A binder at this site on RNA polymerase subunit sigma-70, from Alphaproteobacteria, faced a mixed chemical problem. The target's helices presented leucines, a phenylalanine and a tryptophan among glutamines, serines and a few charges. Covering nonpolar groups is generally favorable, but polar groups buried with them lose their water and need new partners.

The target sequence was: MDFKAVLQENGAMLSRIVSSYEADPALQQELLQDVSLALWQALPTYRGTGSLKGFMAKVAQNRCISHVGRAVRQPRKAELDDNMVSATAGPEETVSKQQQREHLLGAVRNLPLPLRQVTTLALEGFSHREIGEALNISENNAMVRFSRAKSALKKSLSSRSEGGAGL

The starting design, a helical minibinder of 78 residues, was: MKEEKFIKALRKIIKRKGPKHPELYDKYAREAFKALKEKDEKRIVEVAQKVSKESGSLLDFFNFLAFALEAYEAEEEE

In silico complex, binder last:
Amino acid sequence: MDFKAVLQENGAMLSRIVSSYEADPALQQELLQDVSLALWQALPTYRGTGSLKGFMAKVAQNRCISHVGRAVRQPRKAELDDNMVSATAGPEETVSKQQQREHLLGAVRNLPLPLRQVTTLALEGFSHREIGEALNISENNAMVRFSRAKSALKKSLSSRSEGGAGL
Amino acid sequence: MKEEKFIKALRKIIKRKGPKHPELYDKYAREAFKALKEKDEKRIVEVAQKVSKESGSLLDFFNFLAFALEAYEAEEEE
């Protein structure tokens, strides 16, 4: 397995997974290091029948969960009012979509870990079956957790819209 | 000589892939080469952290690491 090709093809996914678990830039760098070293050591031994992308997402998420378990928390003060600027940053949708993604990412970080795990993978395009394989849970369990996650996100984003949230 | 071939290979990859902060990749190229020559996985990851930290982009972490590994492999095969 070619580690450099894997990083080139999946770096964006790995970045987004890390961002789902950590908001503090300095702690993100520690988590990036942990994830990359774990992948470097794990990829030569990958011989499973599941997708390589799913295997990588599982390795990355496991490191993220361990990271969160050390009680490292994101700075809560930076995310609320300063980042909820009006969505009309220009005639094109590029800036508005970035702001929407950033607001969603903040809501994802506030999910309980079991719901966050499913949501993070679903946002990367994994099916419920693939999520179940990666998390070692049933496809149905993945579906139920994602349904709960969507409800929790809807409530979180609705609360912000009552306060002016532009998610 | 080997270092210069690495830097040339890395610049070629940077031009091909078009990352948003190519100047940072070039800035840390020599440090990356030394880490790879020493086969120091932790050190090369630390160099990628420097790039990512200065660019403000987590993606640059993975991109730089991948590009440096590709450039080193190309230089080693010659």
């Amino acid at each position: 397995m070619d580690f450099k090709a894997v990083l080139q093809e999946n770096g964006a996914m790995l970045s987004r997974i890390v961002s789902s678990y950590e908001a503090d830039p300095a702690l993100q760098q520690e988590l990036l290091q942990d994830v990359s070293l774990a992948l470097w050591q794990a990829l030569p031994t990958y011989r499973g029948t599941g997708s390589l992308k799913g295997f990588m997402a599982k390795v990355a998420q496991n490191r993220c969960i361990s990271h969160v378990g050390r009680a490292v928390r994101q700075p809560r003060k930076a995310e609320l009012d300063d980042n909820m600027v009006s969505a009309t940053a220009g005639p094109e949708e590029t800036v508005s979509k970035q702001q929407q993604r950033e607001h969603l990412l903040g809501a994802v970080r506030n999910l309980p870990l079991p719901l966050r795990q499913v949501t993070t993978l679903a946002l990367e395009g994994f099916s419920h079956r693939e999520i179940g394989e990666a998390l070692n849970i049933s496809e149905n369990n993945a579906m139920v957790r994602f349904s709960r996650a969507k409800s929790a996100l809807k409530k979180s984003l609705s609360s912000r819209s009552e306060g002016g949230a532009g998610l | 000589m080997k270092e210069e071939k690495f830097i040339k290979a890395l610049r070629k990859i940077i031009k091909r892939k078009g990352p948003k902060h190519p100047e940072l990749y070039d800035k840390y190229a020599r440090e990356a080469f030394k880490a790879l020559k020493e086969k120091d996985e932790k050190r090369i990851v630390e160099v990628a952290q420097k790039v990512s930290k200065e660019s403000g982009s987590l993606l640059d972490f993975f991109n730089f690491l991948a590009f440096a590994l590709e450039a080193y492999e190309a230089e080693e095969e010659e």

All structures and binding changes were computed, and none was confirmed by measurement. Each variant was made from, and compared with, the best design so far, called the current lead.

The first variant changed Q to L at position 49, on binder helix 3. As long as this edit was included, the starting design was predicted to bind less well. The glutamine had rested against target Q29 and hydrogen bonded to its backbone. A leucine side chain cannot make that bond, but the variant had no reliable pose, so the cause remained uncertain.

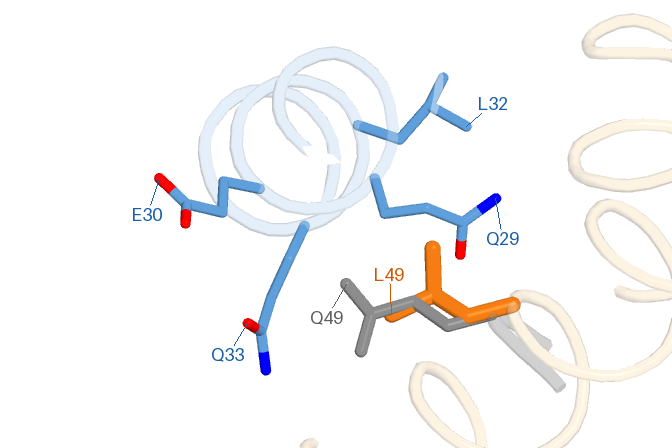
Q to L at position 49, with the old side chain in gray, the new one in orange and target Q29, E30, L32 and Q33 in blue. Only one of the repeated predictions is pictured each time, with dashes for its possible hydrogen bonds; the description keeps to bonds found in a majority of the models.

Carrying F to Q at position 67, on helix 4, the binder was expected to be weaker than the current lead. The phenylalanine had only grazed target Q8, and the variant could not be placed with confidence, so the contacts did not explain the loss.

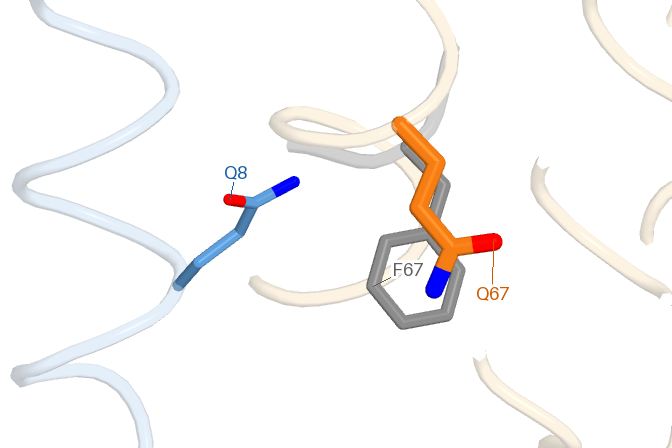
F to Q at position 67, beside target Q8.

With S to D at position 52 in place, predicted binding fell sharply. This helix 3 serine had hydrogen bonded to target Q29. No dependable pose emerged, but aspartate is charged and lacks serine's hydroxyl donor, either of which may have suited the spot poorly.

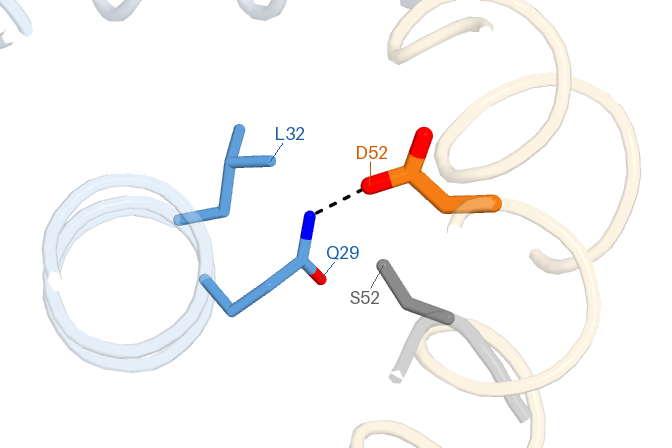
S to D at position 52, with target Q29 and L32.

Per the model, binding after A to E at position 66 moved far downward. The alanine, on helix 4, had nestled against target K4, L7 and Q8. The variant's placement was uncertain, but glutamate probably needed more room than was available and would have brought a charge up against the target's leucine.

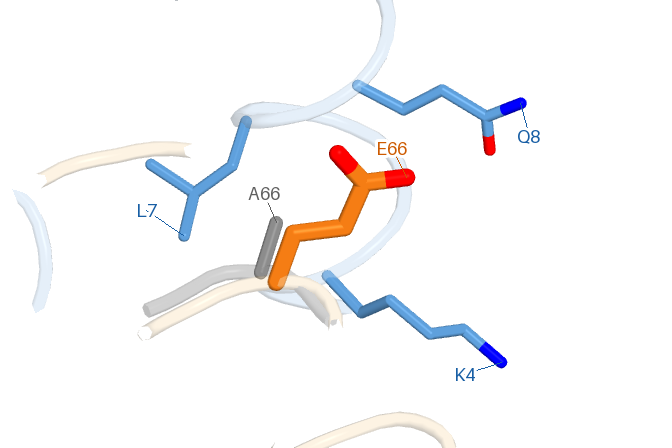
A to E at position 66, with target K4, L7 and Q8.

The modelled interface after K to E at position 34 and F to H at position 61 was more stable, and this variant became the current lead. On helix 4, F61 had lain against target L32 and S36. Histidine kept the leucine contact and hydrogen bonded to the serine, as suits a polar ring at a boundary between nonpolar and polar surface. Binder V45 also gained contact with target S36, while binder L59 and F62 lost target A12 and L7, respectively. Position 34, on helix 2, had no consistent target contact before or after. The histidine therefore offered the readier explanation, but neither edit was tested alone.

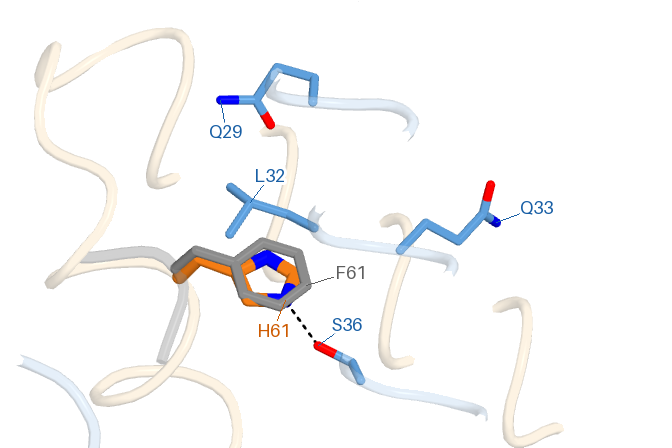
F to H at position 61, with target Q29, L32, Q33 and S36.

As long as it included I to M at position 44 and L to F at position 58, the binder was predicted to underperform the current lead. Methionine met target W40, as isoleucine had. At position 58, phenylalanine kept target S15, Q28 and L32 but exchanged V18 for Q29. Contacts also appeared elsewhere, including binder L36 with target W40 and binder F62 with target L7, yet they did not rescue the variant. Losing the nonpolar valine contact may have mattered, though either edit could have been responsible.

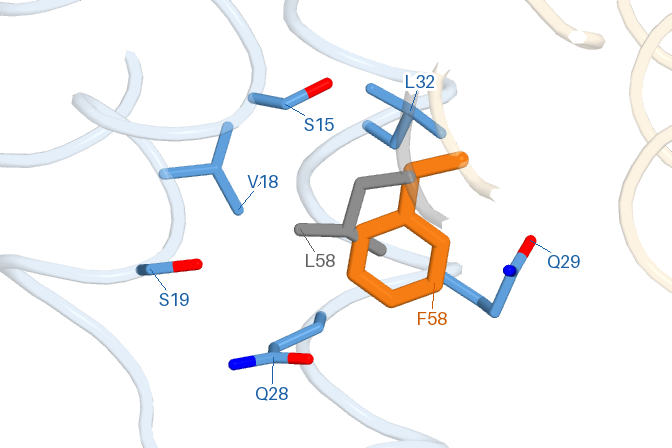
L to F at position 58, with target S15, V18, Q28, Q29 and L32.

Carrying L to A at position 59, the binder was computed to be weaker than the current lead. This helix 4 leucine had covered target G11 while its backbone hydrogen bonded to target S15. Alanine merely brushed that serine, and binder L69 lost contact with target K4. Glycine leaves a hollow on a helix surface, and alanine was probably too short to fill it.

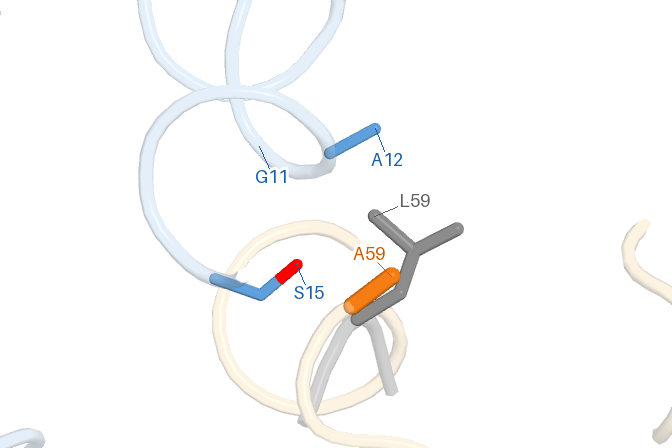
L to A at position 59, with target G11, A12 and S15.

With F to Q at position 67 in place, now alongside binder E34 and H61, predicted binding rose, and the edit was carried forward. In this background the phenylalanine had leaned on target Q8. Glutamine made no lasting target contact, while binder L59 regained target A12. Removing the ring may have let helix 4 settle differently. The same edit had hurt the starting design, so its effect appeared to depend on the rest of the binder.

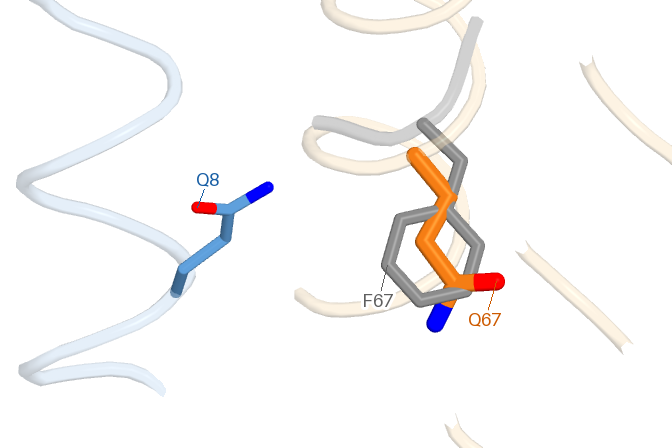
F to Q at position 67, beside target Q8.

Per the model, binding after L to V at position 59 and E to R at position 70 moved downward. Valine preserved the leucine's contacts with target G11, A12 and S15. Arginine stayed against target K4 but lost the glutamate's hydrogen bond to target Q8. That loss, and a positive charge beside a lysine, suggested a cost at position 70, although the paired edits left this unproven.

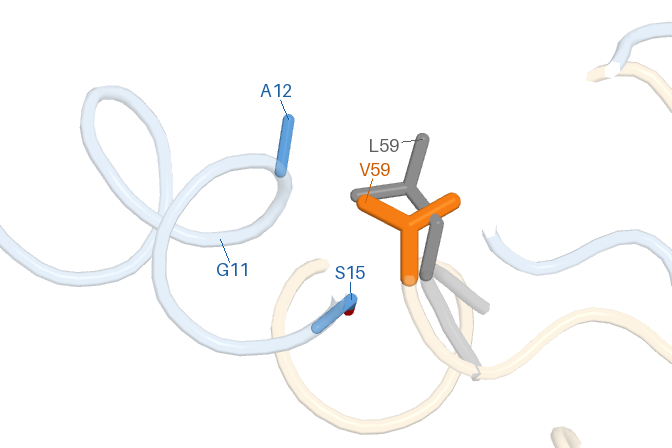
L to V at position 59, with target G11, A12 and S15.

The interface after K to R at position 17, on helix 1, was predicted to be about as stable as before. Lysine had scarcely reached target Q8, whereas arginine lay against it and formed a hydrogen bond. Such a bond at the rim may only replace one to water. The current lead was kept.

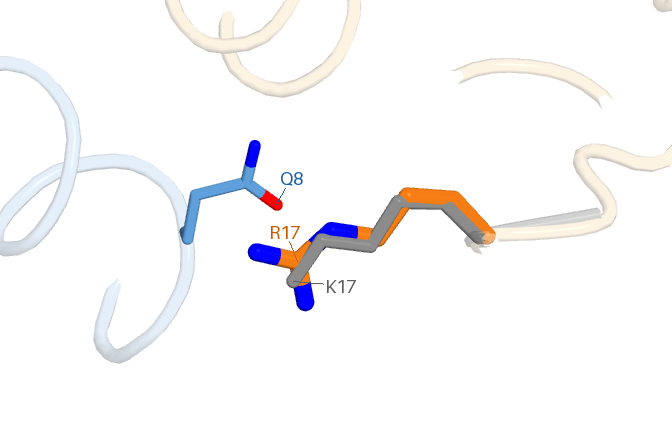
K to R at position 17, beside target Q8.

As long as A to K at position 66 and E to D at position 73 were included, the binder was expected to trail the current lead by a wide margin. Binder A66 had fitted against target L7 and Q8, and binder E73 had formed a salt bridge with target K4, close to the like charge of target D2. No trustworthy pose remained. Crowding by the lysine would agree with the earlier glutamate result, but the shorter aspartate might also have strained the salt bridge.

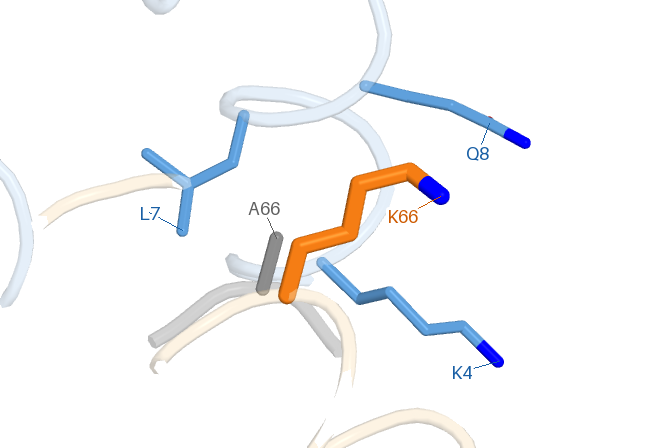
A to K at position 66, with target K4, L7 and Q8.

Carrying H to F at position 61 and A to L at position 66, the binder was predicted to be much weaker, and its pose was unresolved. Phenylalanine could not keep the hydrogen bond to target S36, and leucine added bulk where alanine had met target L7 and Q8. The effects could not be separated, but acidic, basic and nonpolar replacements for binder A66 had now all accompanied large losses, pointing to size as the shared problem.

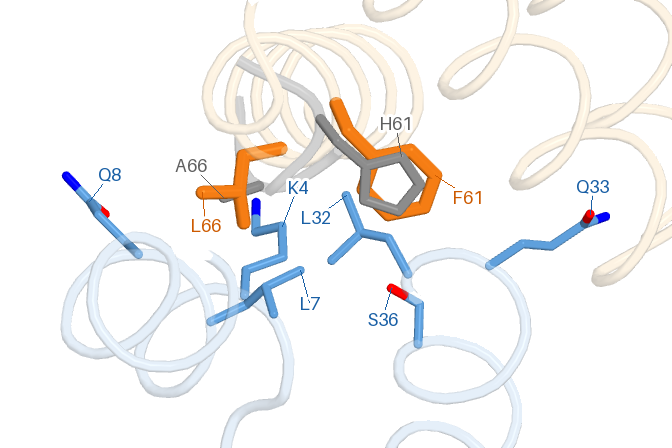
A to L at position 66 and H to F at position 61, with target L7, Q8, L32 and S36.

With V to E at position 45 and Q to F at position 49 in place, computed binding fell steeply. The valine, on helix 3, had sat among target Q33, S36, L37 and W40, while the glutamine had touched target Q33 and bonded to the backbone of target Q29. Burying a carboxylate beside leucine and tryptophan was a likely penalty, though there was no reliable pose and the phenylalanine may have contributed.

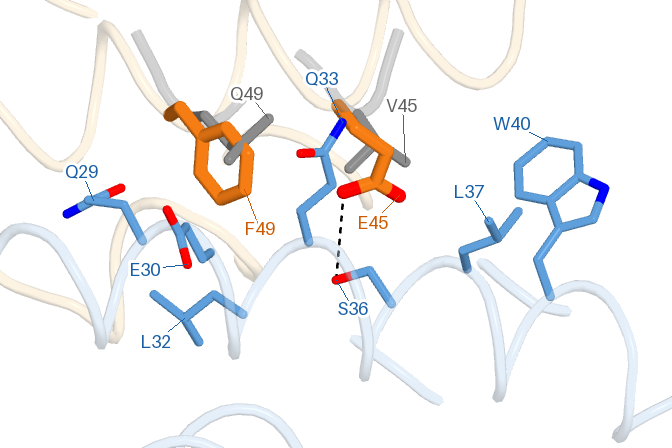
V to E at position 45 and Q to F at position 49, with target Q29, Q33, S36, L37 and W40.

Per the model, binding after L to W at position 59 and E to S at position 73 moved neither clearly up nor down, so the current lead stayed. Tryptophan still covered target G11 and A12 but lost the backbone bond to target S15, and serine gave up the salt bridge to target K4. Binder L58 gained contact with target S15, and binder S52 lost its bond to target Q29. A broader ring, or relief from repulsion by target D2, may have offset the losses.

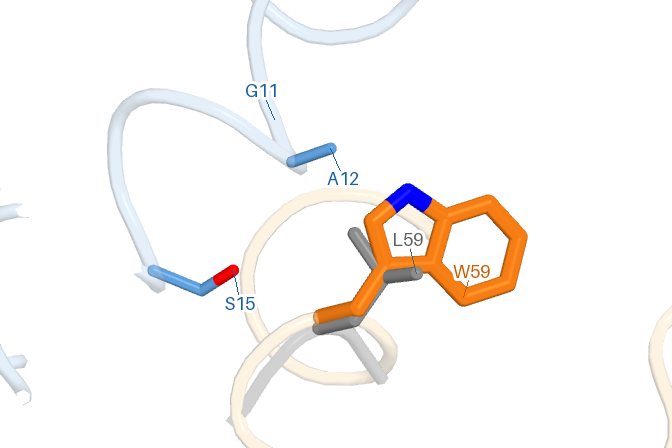
L to W at position 59, with target G11, A12 and S15.

The modelled interface after K to E at position 17 was far less stable. The contacts did not account for this, since lysine had only skimmed target Q8 and glutamate held no consistent contact. As arginine had been tolerated, positive charge here may have mattered, perhaps within the binder's own fold.

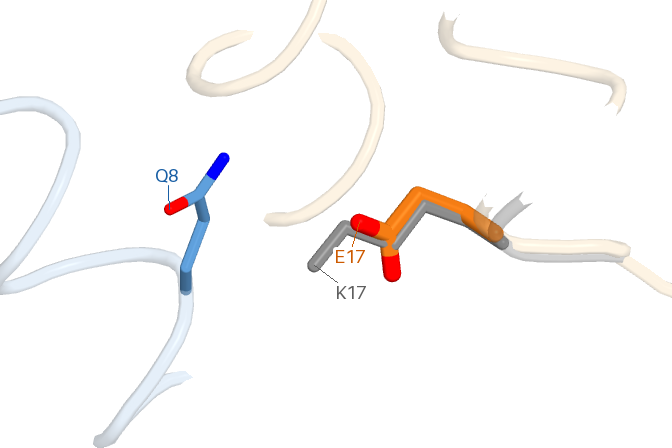
K to E at position 17, beside target Q8.

As long as it included L to K at position 58, the binder was predicted to fall far short of the current lead. Leucine had lain against target V18, Q28 and L32. Lysine touched target S15 and L32 and hydrogen bonded to target S19 and Q28, but the valine contact disappeared, as did the backbone bond from binder L59 to target S15. The new bonds apparently could not repay the lost packing and the cost of partly burying a charge.

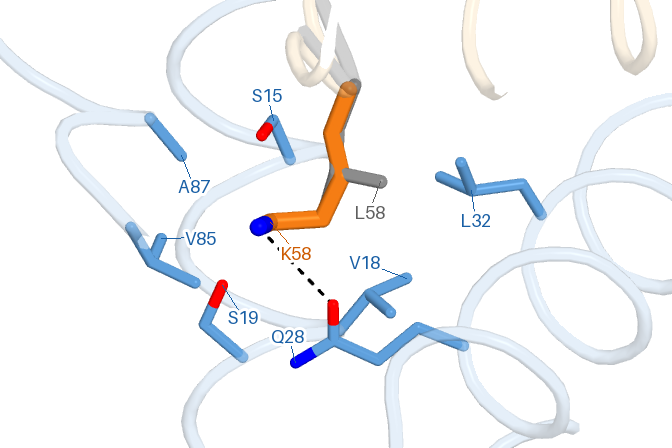
L to K at position 58, with target S15, V18, S19, Q28 and L32.

Carrying Q to L at position 49, now together with E34, H61 and Q67, the binder was predicted to be much stronger, and it became the current lead. Leucine gave up the hydrogen bond to the backbone of target Q29 but fitted against target Q29, L32 and Q33, plausibly burying the target leucine and the carbon stems of both glutamines. This edit had been unfavorable in the starting design. Binder H61 also touched target L32 and may have left room that F61 had not, although no variant isolated that link.

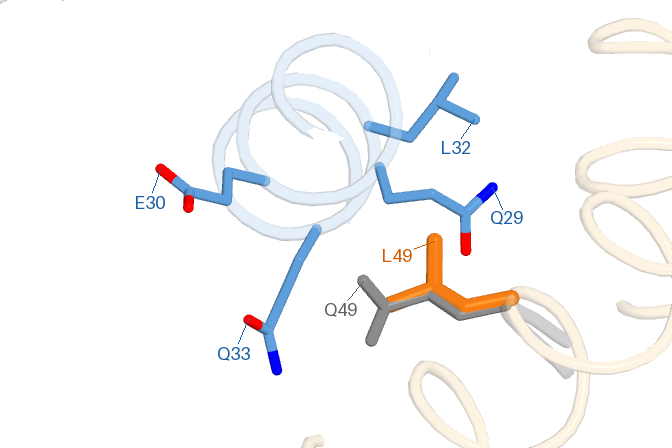
Q to L at position 49, with target Q29, E30, L32 and Q33.

With K to R at position 17 in place on this new lead, predicted binding stayed about level, and the edit was not kept. Lysine had made no persistent target contact, while arginine again touched and hydrogen bonded to target Q8, probably in competition with water.

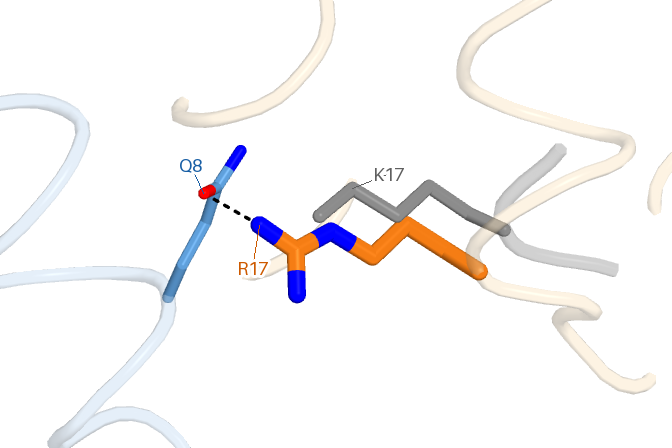
K to R at position 17, beside target Q8.

The best design overall combined K to E at position 34, Q to L at position 49, F to H at position 61 and F to Q at position 67. It was predicted to bind far better than the start, with a confidently modelled interface.

Its sequence was: MKEEKFIKALRKIIKRKGPKHPELYDKYAREAFEALKEKDEKRIVEVALKVSKESGSLLDHFNFLAQALEAYEAEEEE

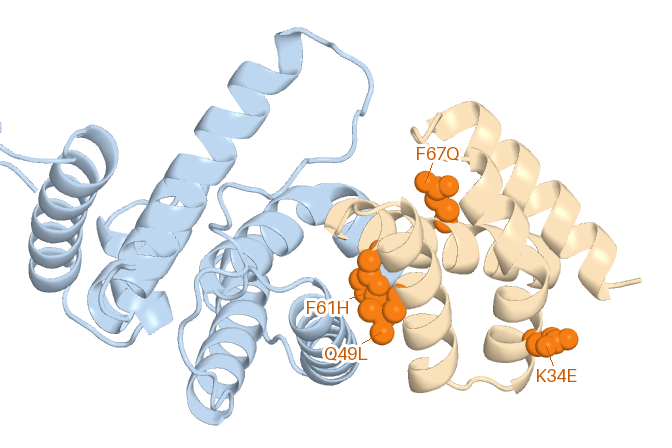
The whole final complex, with the target in pale blue, the binder in pale orange and the side chains that differ from the start as orange spheres.

For this target, the predictions favored a largely nonpolar face on binder helices 3 and 4. On helix 3, I44 and V45 met target W40, and L49 covered target Q29, L32 and Q33, a benefit seen only once the other retained edits were present. On helix 4, they favored leucine at 58 against target V18 and L32, something larger than alanine at 59 over target G11, and a small residue at 66 against target L7 and Q8. Binder F62, L65 and L69 completed this face but were never varied. The favored polar side chains had matching partners, notably binder H61 with target S36 and binder E70 with target Q8, though neither was tested alone. The predictions also favored serine over aspartate at 52, a positive residue over glutamate at 17, and glutamine at 67 once binder E34 and H61 were present. They argued against bulk at 66, charge at 58 and probably at 45, and giving up nonpolar packing merely to add hydrogen bonds.